User: The target is the flagellar protein FliT from Betaproteobacteria: MLLMPSQIELYQEMSSLSDDMVSAARARDWDRLIALEQAVVALRDALMQDCGSDLSGPELEGKARLIQRILDNDAEVRRHTEPRLEQLRQFLGGRPVERVCGI
The starting binder is this nanobody: QVQLQESGGGLVQAGGSLRLSCAASGHTPGIYAIGWFRQAPGKEREFVGAIRLRDGSTSYADSVKDRFTISRDNAKNTVYLEMNNLKPEDTAVYYCAALYNPNVPPYDPLNYAYWGQGTQVTVSS

Co-folded model of the target and the binder:
Amino acid sequence: MLLMPSQIELYQEMSSLSDDMVSAARARDWDRLIALEQAVVALRDALMQDCGSDLSGPELEGKARLIQRILDNDAEVRRHTEPRLEQLRQFLGGRPVERVCGI
Amino acid sequence: QVQLQESGGGLVQAGGSLRLSCAASGHTPGIYAIGWFRQAPGKEREFVGAIRLRDGSTSYADSVKDRFTISRDNAKNTVYLEMNNLKPEDTAVYYCAALYNPNVPPYDPLNYAYWGQGTQVTVSS
Repeated sequence: MLLMPSQIELYQEMSSLSDDMVSAARARDWDRLIALEQAVVALRDALMQDCGSDLSGPELEGKARLIQRILDNDAEVRRHTEPRLEQLRQFLGGRPVERVCGI
Repeated sequence: QVQLQESGGGLVQAGGSLRLSCAASGHTPGIYAIGWFRQAPGKEREFVGAIRLRDGSTSYADSVKDRFTISRDNAKNTVYLEMNNLKPEDTAVYYCAALYNPNVPPYDPLNYAYWGQGTQVTVSS
């Protein structure tokens, strides 16, 4: 029960993980980058279970900012990574979070 | 940002006991498990044990089974490693680490996204 985070908390954590992914990519710390990517995937999977959450106007605006930060970080990580991570970018470059809860 | 801080290390005589703490701060709601690892000089990091934060279930390396216990305090966001009947071969730097992915082995350090700085445990004979 202590580990039942809200949708916004999961996005906040995903954004923080993606910031650390940028740091790992810049440092060429590929093992750390892979571990962080696994963490992001795990949180995305948790978000897929939360499609029914109602968000207020300020919460929707906050969510949009977090998603944009995650996308910007993904672009920066890509600038430093090898071609095989291109396949992961295709997986993340769709709308995995918004598809789960989109219309 | 997730930060993990170990504490409680020190010098202890063989047969003694220590309790290590791992305090997590920052945005931690997505952590699935906390693992404990140790590294002796000249050796690779070795899995000690892990606790799943959802249900408190634990697993241990065979080398520490029956002597070490992992527990948590839900209110303090803190995980403990109780070490009993310590032996000189338990001398190492002890690390806690955060695992997010429920579908990977907890004993593989490459699966952990965040690590503490470590705390030294020295067991004298």
How does it sit on the target?

Model: It lies mainly against FliT's helices. Every structure and binding effect described here is computed, and none is measured. Numbering runs sequentially along each chain, without an antibody scheme.

In the binder's CDR3 loop, Y100 hydrogen bonds to target E13 and packs against E13, L17, A39 and L43. Binder Y114 rests on target L17, D20 and L36, hydrogen bonding to D20. Binder A113 meets target L36 and forms a backbone hydrogen bond to R32, while binder L110 touches target D31.

In CDR1, P29 lies against target P5, E9 and E13, and the G30 backbone bonds to E13. Framework Q1 bonds to target S16.

User: The first trial is V104L, in CDR3, where valine only grazes target Q38. What happens?

Model: Predicted binding is improved, and V104L enters the running best. Leucine packs against Q38, probably thanks to its longer reach. Binder N101 also gains a hydrogen bond to target Q38 and contact with A42.

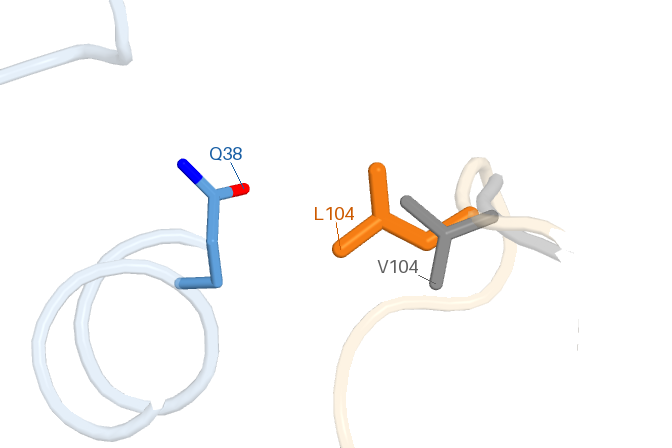
V104L beside target Q38, with the old side chain gray, the new one orange and the target's residues blue. Throughout, dashed lines are the polar contacts of just the one model drawn; the text follows the consensus of the predictions, so the two can differ.

User: What about P29S+R54K+L104V? Binder P29 now touches target P5 and E13, R54 in CDR2 has no stable contact, and L104 meets target Q38.

Model: It scores below the running best. S29 keeps P5 and adds a backbone bond to E13, but V104 hardly reaches Q38, and binder N101 leaves target A42. Undoing the earlier gain plausibly contributes, though this trial cannot separate the edits.

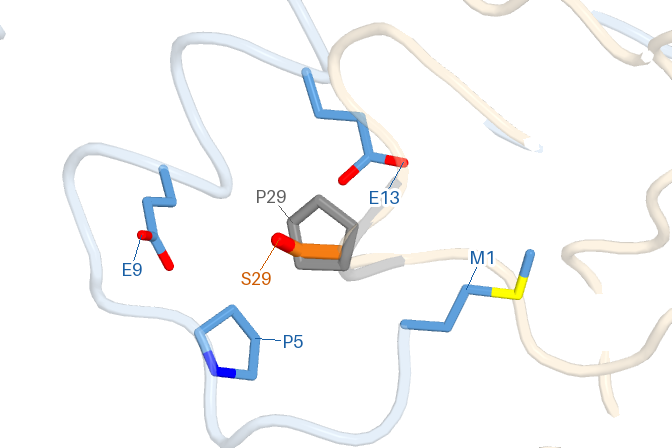
P29S with target M1, P5, E9 and E13.

User: And P29S alone, replacing that proline against target P5 and E13?

Model: The edit is predicted to be harmful. Serine bonds to E13 through both backbone and side chain, and binder H27 gains contact with target Q12 and E13. These additions may not repay the loss of proline's rigidity or nonpolar surface.

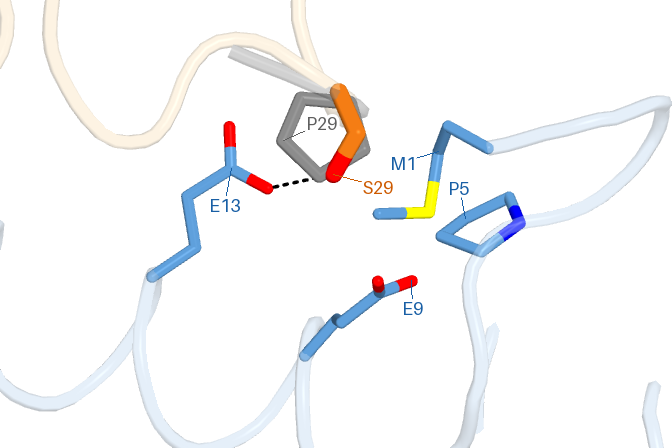
P29S near target M1, P5, E9 and E13.

User: How does H27L+P29A fare? In CDR1, H27 touches target E9, and P29 touches target P5 and E13.

Model: Predicted binding is essentially unchanged, so the running best stays. L27 settles against target Q12 and E13, while A29 keeps P5 and makes a backbone bond to E13. Binder Y100 loses its contacts with target E13 and L43, so gains and losses may cancel.

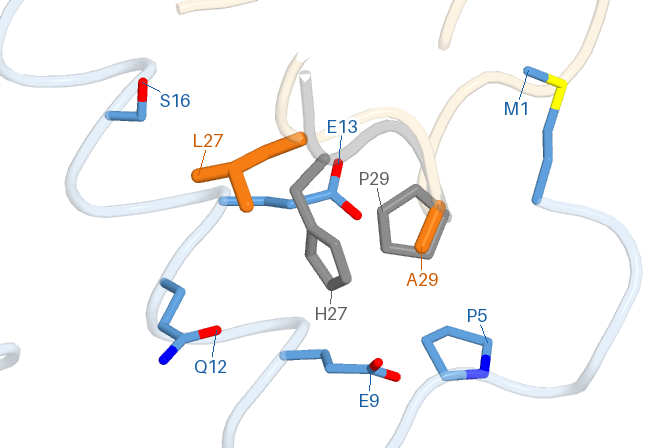
H27L+P29A among target M1, P5, E9, Q12, E13 and S16.

User: What does N111Y do in CDR3, where asparagine just brushes target A35?

Model: It is predicted to be harmless, but is not kept. Tyrosine only skims target A35 and Q38, apparently finding little surface to bury. Binder Q1 gains a bond to target D20 without evident benefit.

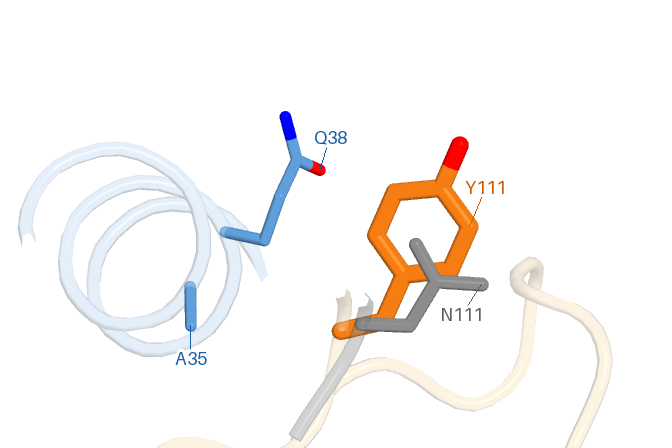
N111Y with target A35 and Q38.

User: Consider G30P+L104Y+N111F. The old residues respectively bond to target E13 through the backbone, rest on Q38 and graze A35.

Model: This variant is inferior by the score, and it docks differently. P30 has no lasting contact. Y104 meets target V40, I70, L71 and D74, bonding to D74, while F111 meets target Y11, I67 and L71. Proline lacks a backbone NH to donate to E13, which might disfavor the original pose, but no edit is isolated.

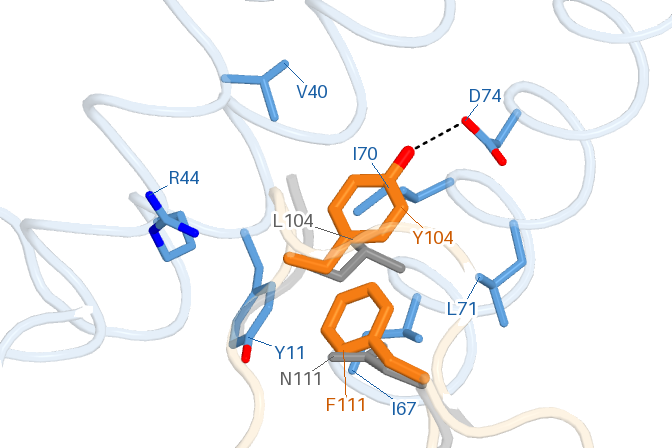
L104Y+N111F with target Y11, V40, R44, I67, I70, L71 and D74, the old binder laid onto the new pose.

User: What about Y100I? That tyrosine bonds to target E13 and also lies against L17, A39 and L43.

Model: Predicted binding is greatly reduced, and the binder cannot be placed reliably. Isoleucine is hydrophobic but lacks the ring and hydroxyl, suggesting that this site needs tyrosine's reach, shape or hydrogen bonding.

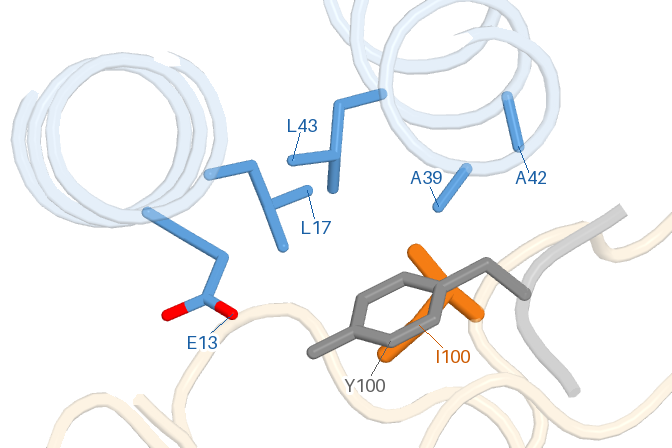
Y100I with target E13, L17, A39, A42 and L43.

User: And Y100S+N111K, changing the same tyrosine and the asparagine near target A35?

Model: It scores far below the running best, with no dependable pose. Serine has a hydroxyl but is probably too short to cover the patch. Lysine's share of the loss is unknown.

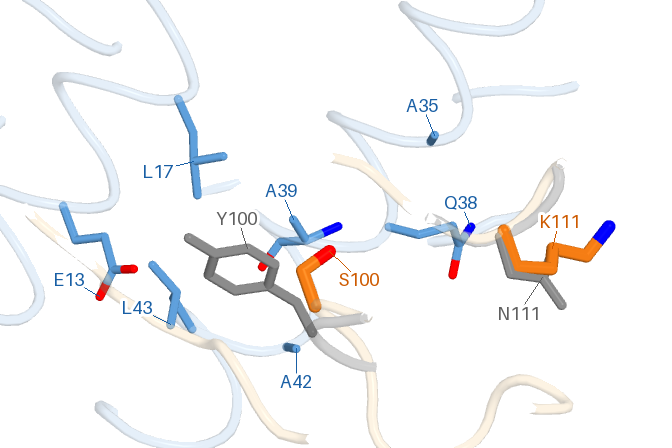
Y100S+N111K laid onto the earlier design's pose, with target E13, L17, A35, Q38, A39, A42 and L43.

User: Y100I+N101I replaces that tyrosine and its neighbor, which bonds to target Q38 and touches A42. What follows?

Model: This is expected to be a much weaker binder, and its placement is again uncertain. Y100I alone causes a large drop, so little can be inferred about N101I.

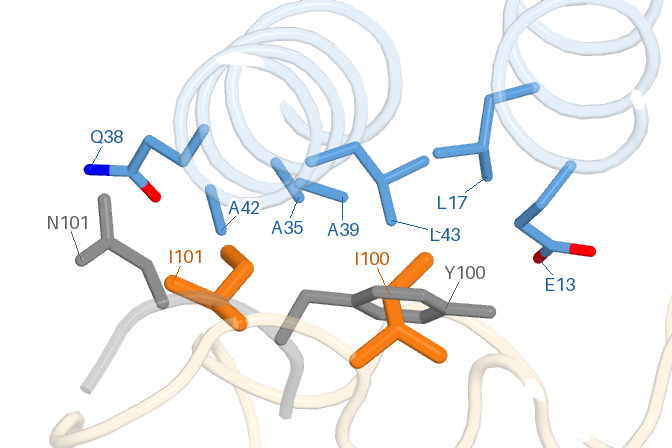
Y100I+N101I with target E13, L17, A35, Q38, A39, A42 and L43.

User: How about A113Y, where alanine sits against target L36?

Model: It is predicted to be very harmful. No trustworthy pose emerges, but a likely explanation is that a ring cannot fit where a methyl group lies close to the helix.

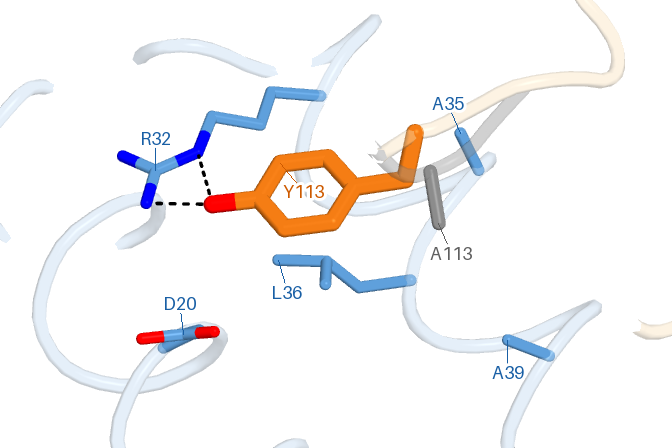
A113Y with target D20, R32, A35, L36 and A39.

User: Take Y32N+R52K+L110G. Binder Y32 in CDR1 and R52 in CDR2 lack steady contacts, while L110 rests on target D31.

Model: Predicted binding is reduced. N32 and K52 remain unengaged, G110 merely brushes target A35, and binder A113 loses target L36. Removing leucine may loosen this end of CDR3, though the other edits could contribute.

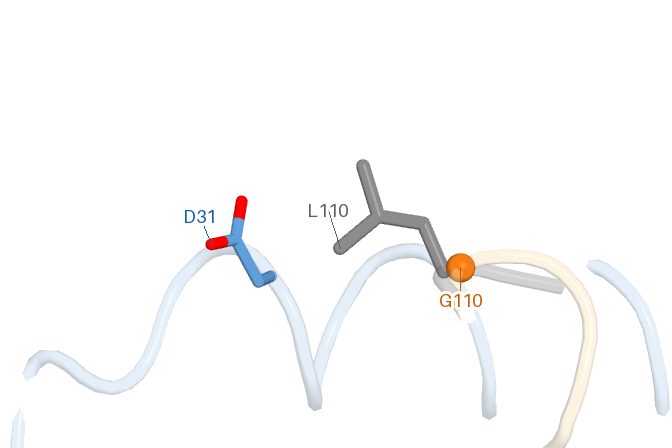
L110G beside target D31.

User: What does P29F do at the proline touching target P5 and E13?

Model: It is far inferior by the score. Phenylalanine contacts target P5, E9 and E13, and binder Q1 gains bonds to target S16 and D20. The contacts do not explain the drop, although a bulky ring might strain the loop.

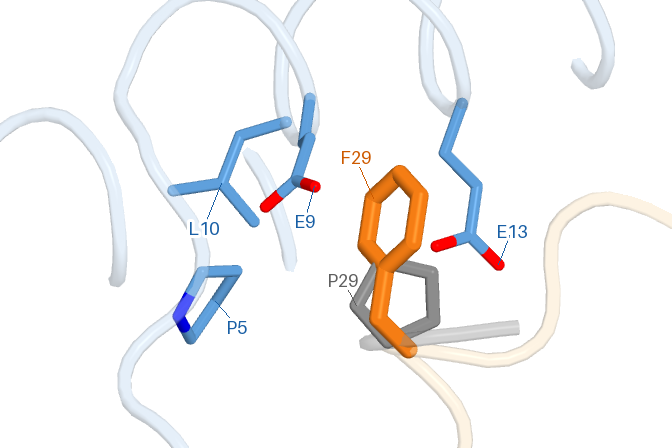
P29F with target P5, E9, L10 and E13.

User: And H27L+P29A+G30S? Histidine touches target E9, proline touches P5 and E13, and glycine's backbone bonds to E13.

Model: It scores above the running best, and all three edits carry forward. L27 meets target Q12 and E13, and A29 meets P5. S30 keeps the backbone bond, adds a side-chain bond to E13 and reaches target L43, although binder Y100 loses contact with target E13 and L17. Since H27L+P29A is neutral, G30S appears to make the difference in this setting, perhaps because a small polar side chain suits the space beside the glutamate.

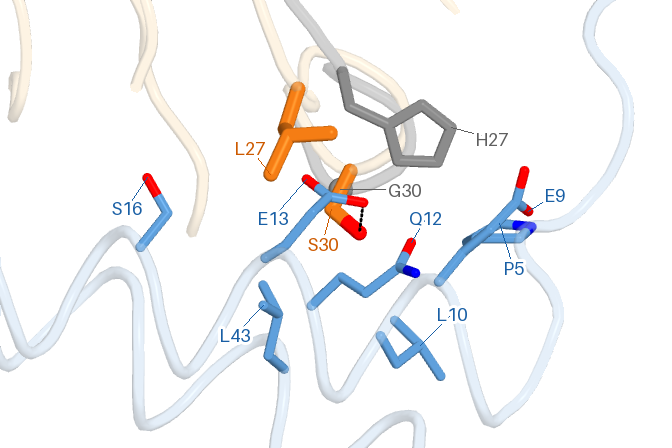
H27L+G30S with target P5, E9, L10, Q12, E13, S16 and L43.

User: What about T28Y+R52K? In CDR1, T28 grazes target E13, while binder R52 has no regular partner on the target.

Model: The pair is superior by the score and joins the running best. Y28 packs against L2 in the target's N-terminal loop, and K52 stays unengaged. Binder L27 trades target Q12 for P5 and E9, and binder Q1 gains a backbone bond to E13 as S30 loses its bonds there. A ring covering leucine is a plausible cause, but T28Y is not tested alone.

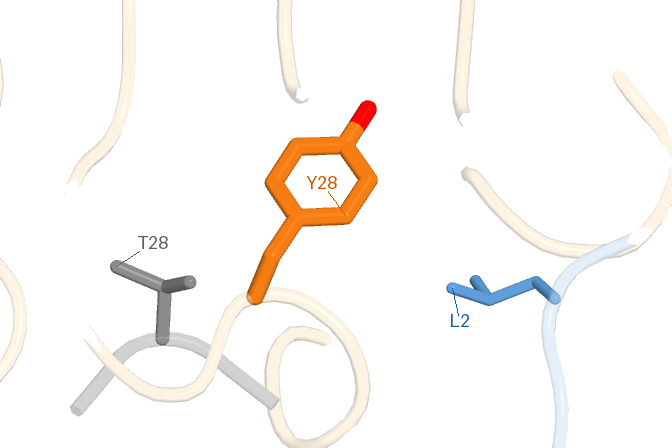
T28Y beside target L2.

User: How does N101V fare, given that asparagine bonds to target Q38 and touches A42?

Model: The variant is expected to be a weaker binder. Valine touches both residues, but its side chain cannot hydrogen bond, and binder L104 loses its packing against Q38. The polar amide probably helps hold this stretch in place.

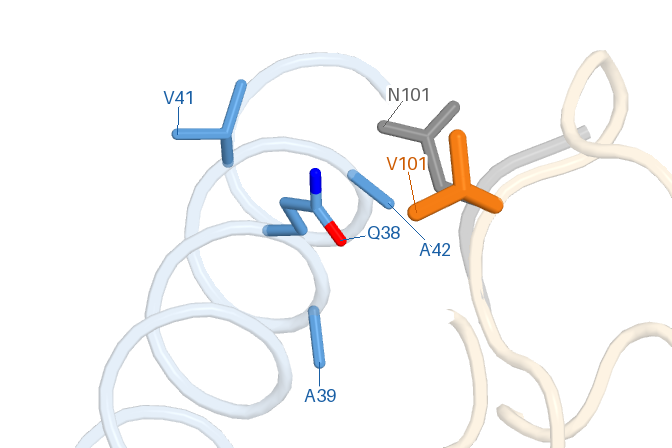
N101V with target Q38, A39, V41 and A42.

User: And L53W in CDR2, where leucine lightly touches target L2?

Model: It scores below the running best. Tryptophan still only grazes L2. Binder S30 regains its bonds to target E13, but binder Q1 loses its bond there and L27 leaves target P5 and E9. The bulk may shift CDR1 without adding useful packing of its own.

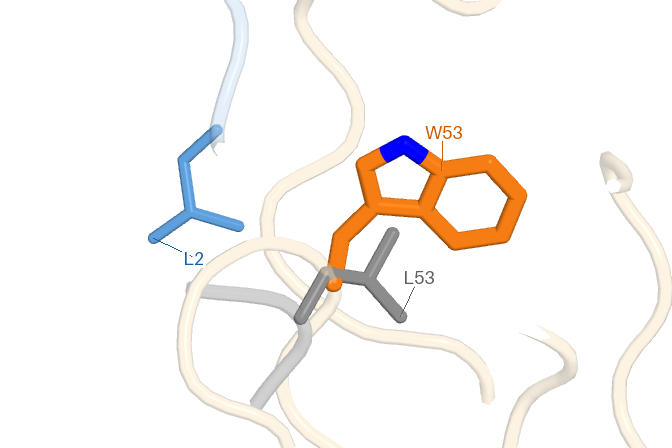
L53W beside target L2.

User: Which design is best overall?

Model: The one carrying H27L+T28Y+P29A+G30S+R52K+V104L, which scores far above the start and has a confidently predicted interface: QVQLQESGGGLVQAGGSLRLSCAASGLYASIYAIGWFRQAPGKEREFVGAIKLRDGSTSYADSVKDRFTISRDNAKNTVYLEMNNLKPEDTAVYYCAALYNPNLPPYDPLNYAYWGQGTQVTVSS

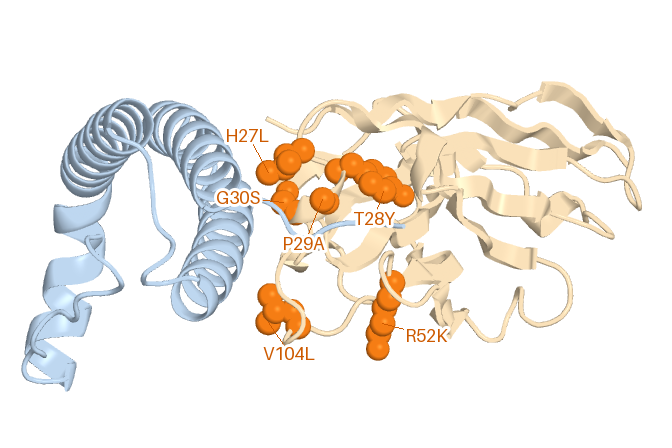
The whole final complex, with the target pale blue, the binder pale orange and side chains that differ from the start as orange spheres.

User: What does this target want from a binder?

Model: The predictions favor a CDR3 anchored by tyrosine at 100, bonding to target E13 and covering A39 and L43. They favor asparagine at 101 and leucine at 104 against target Q38, and a small residue at 113 against target L36. Binder L110 and Y114 hold target D31 and D20 respectively, though neither is tested alone.

In CDR1, the favored combination is leucine at 27 along target P5, E9 and E13, an aromatic at 28 on target L2, alanine at 29 and serine at 30. Binder R54 also bonds to the backbone of target L2 and L3, and framework N74 touches L2.

The predictions argue against shrinking Y100, removing the amide at 101, introducing serine alone at 29, or placing large rings at 29, 53 or 113. Extra contacts do not by themselves mean stronger predicted binding.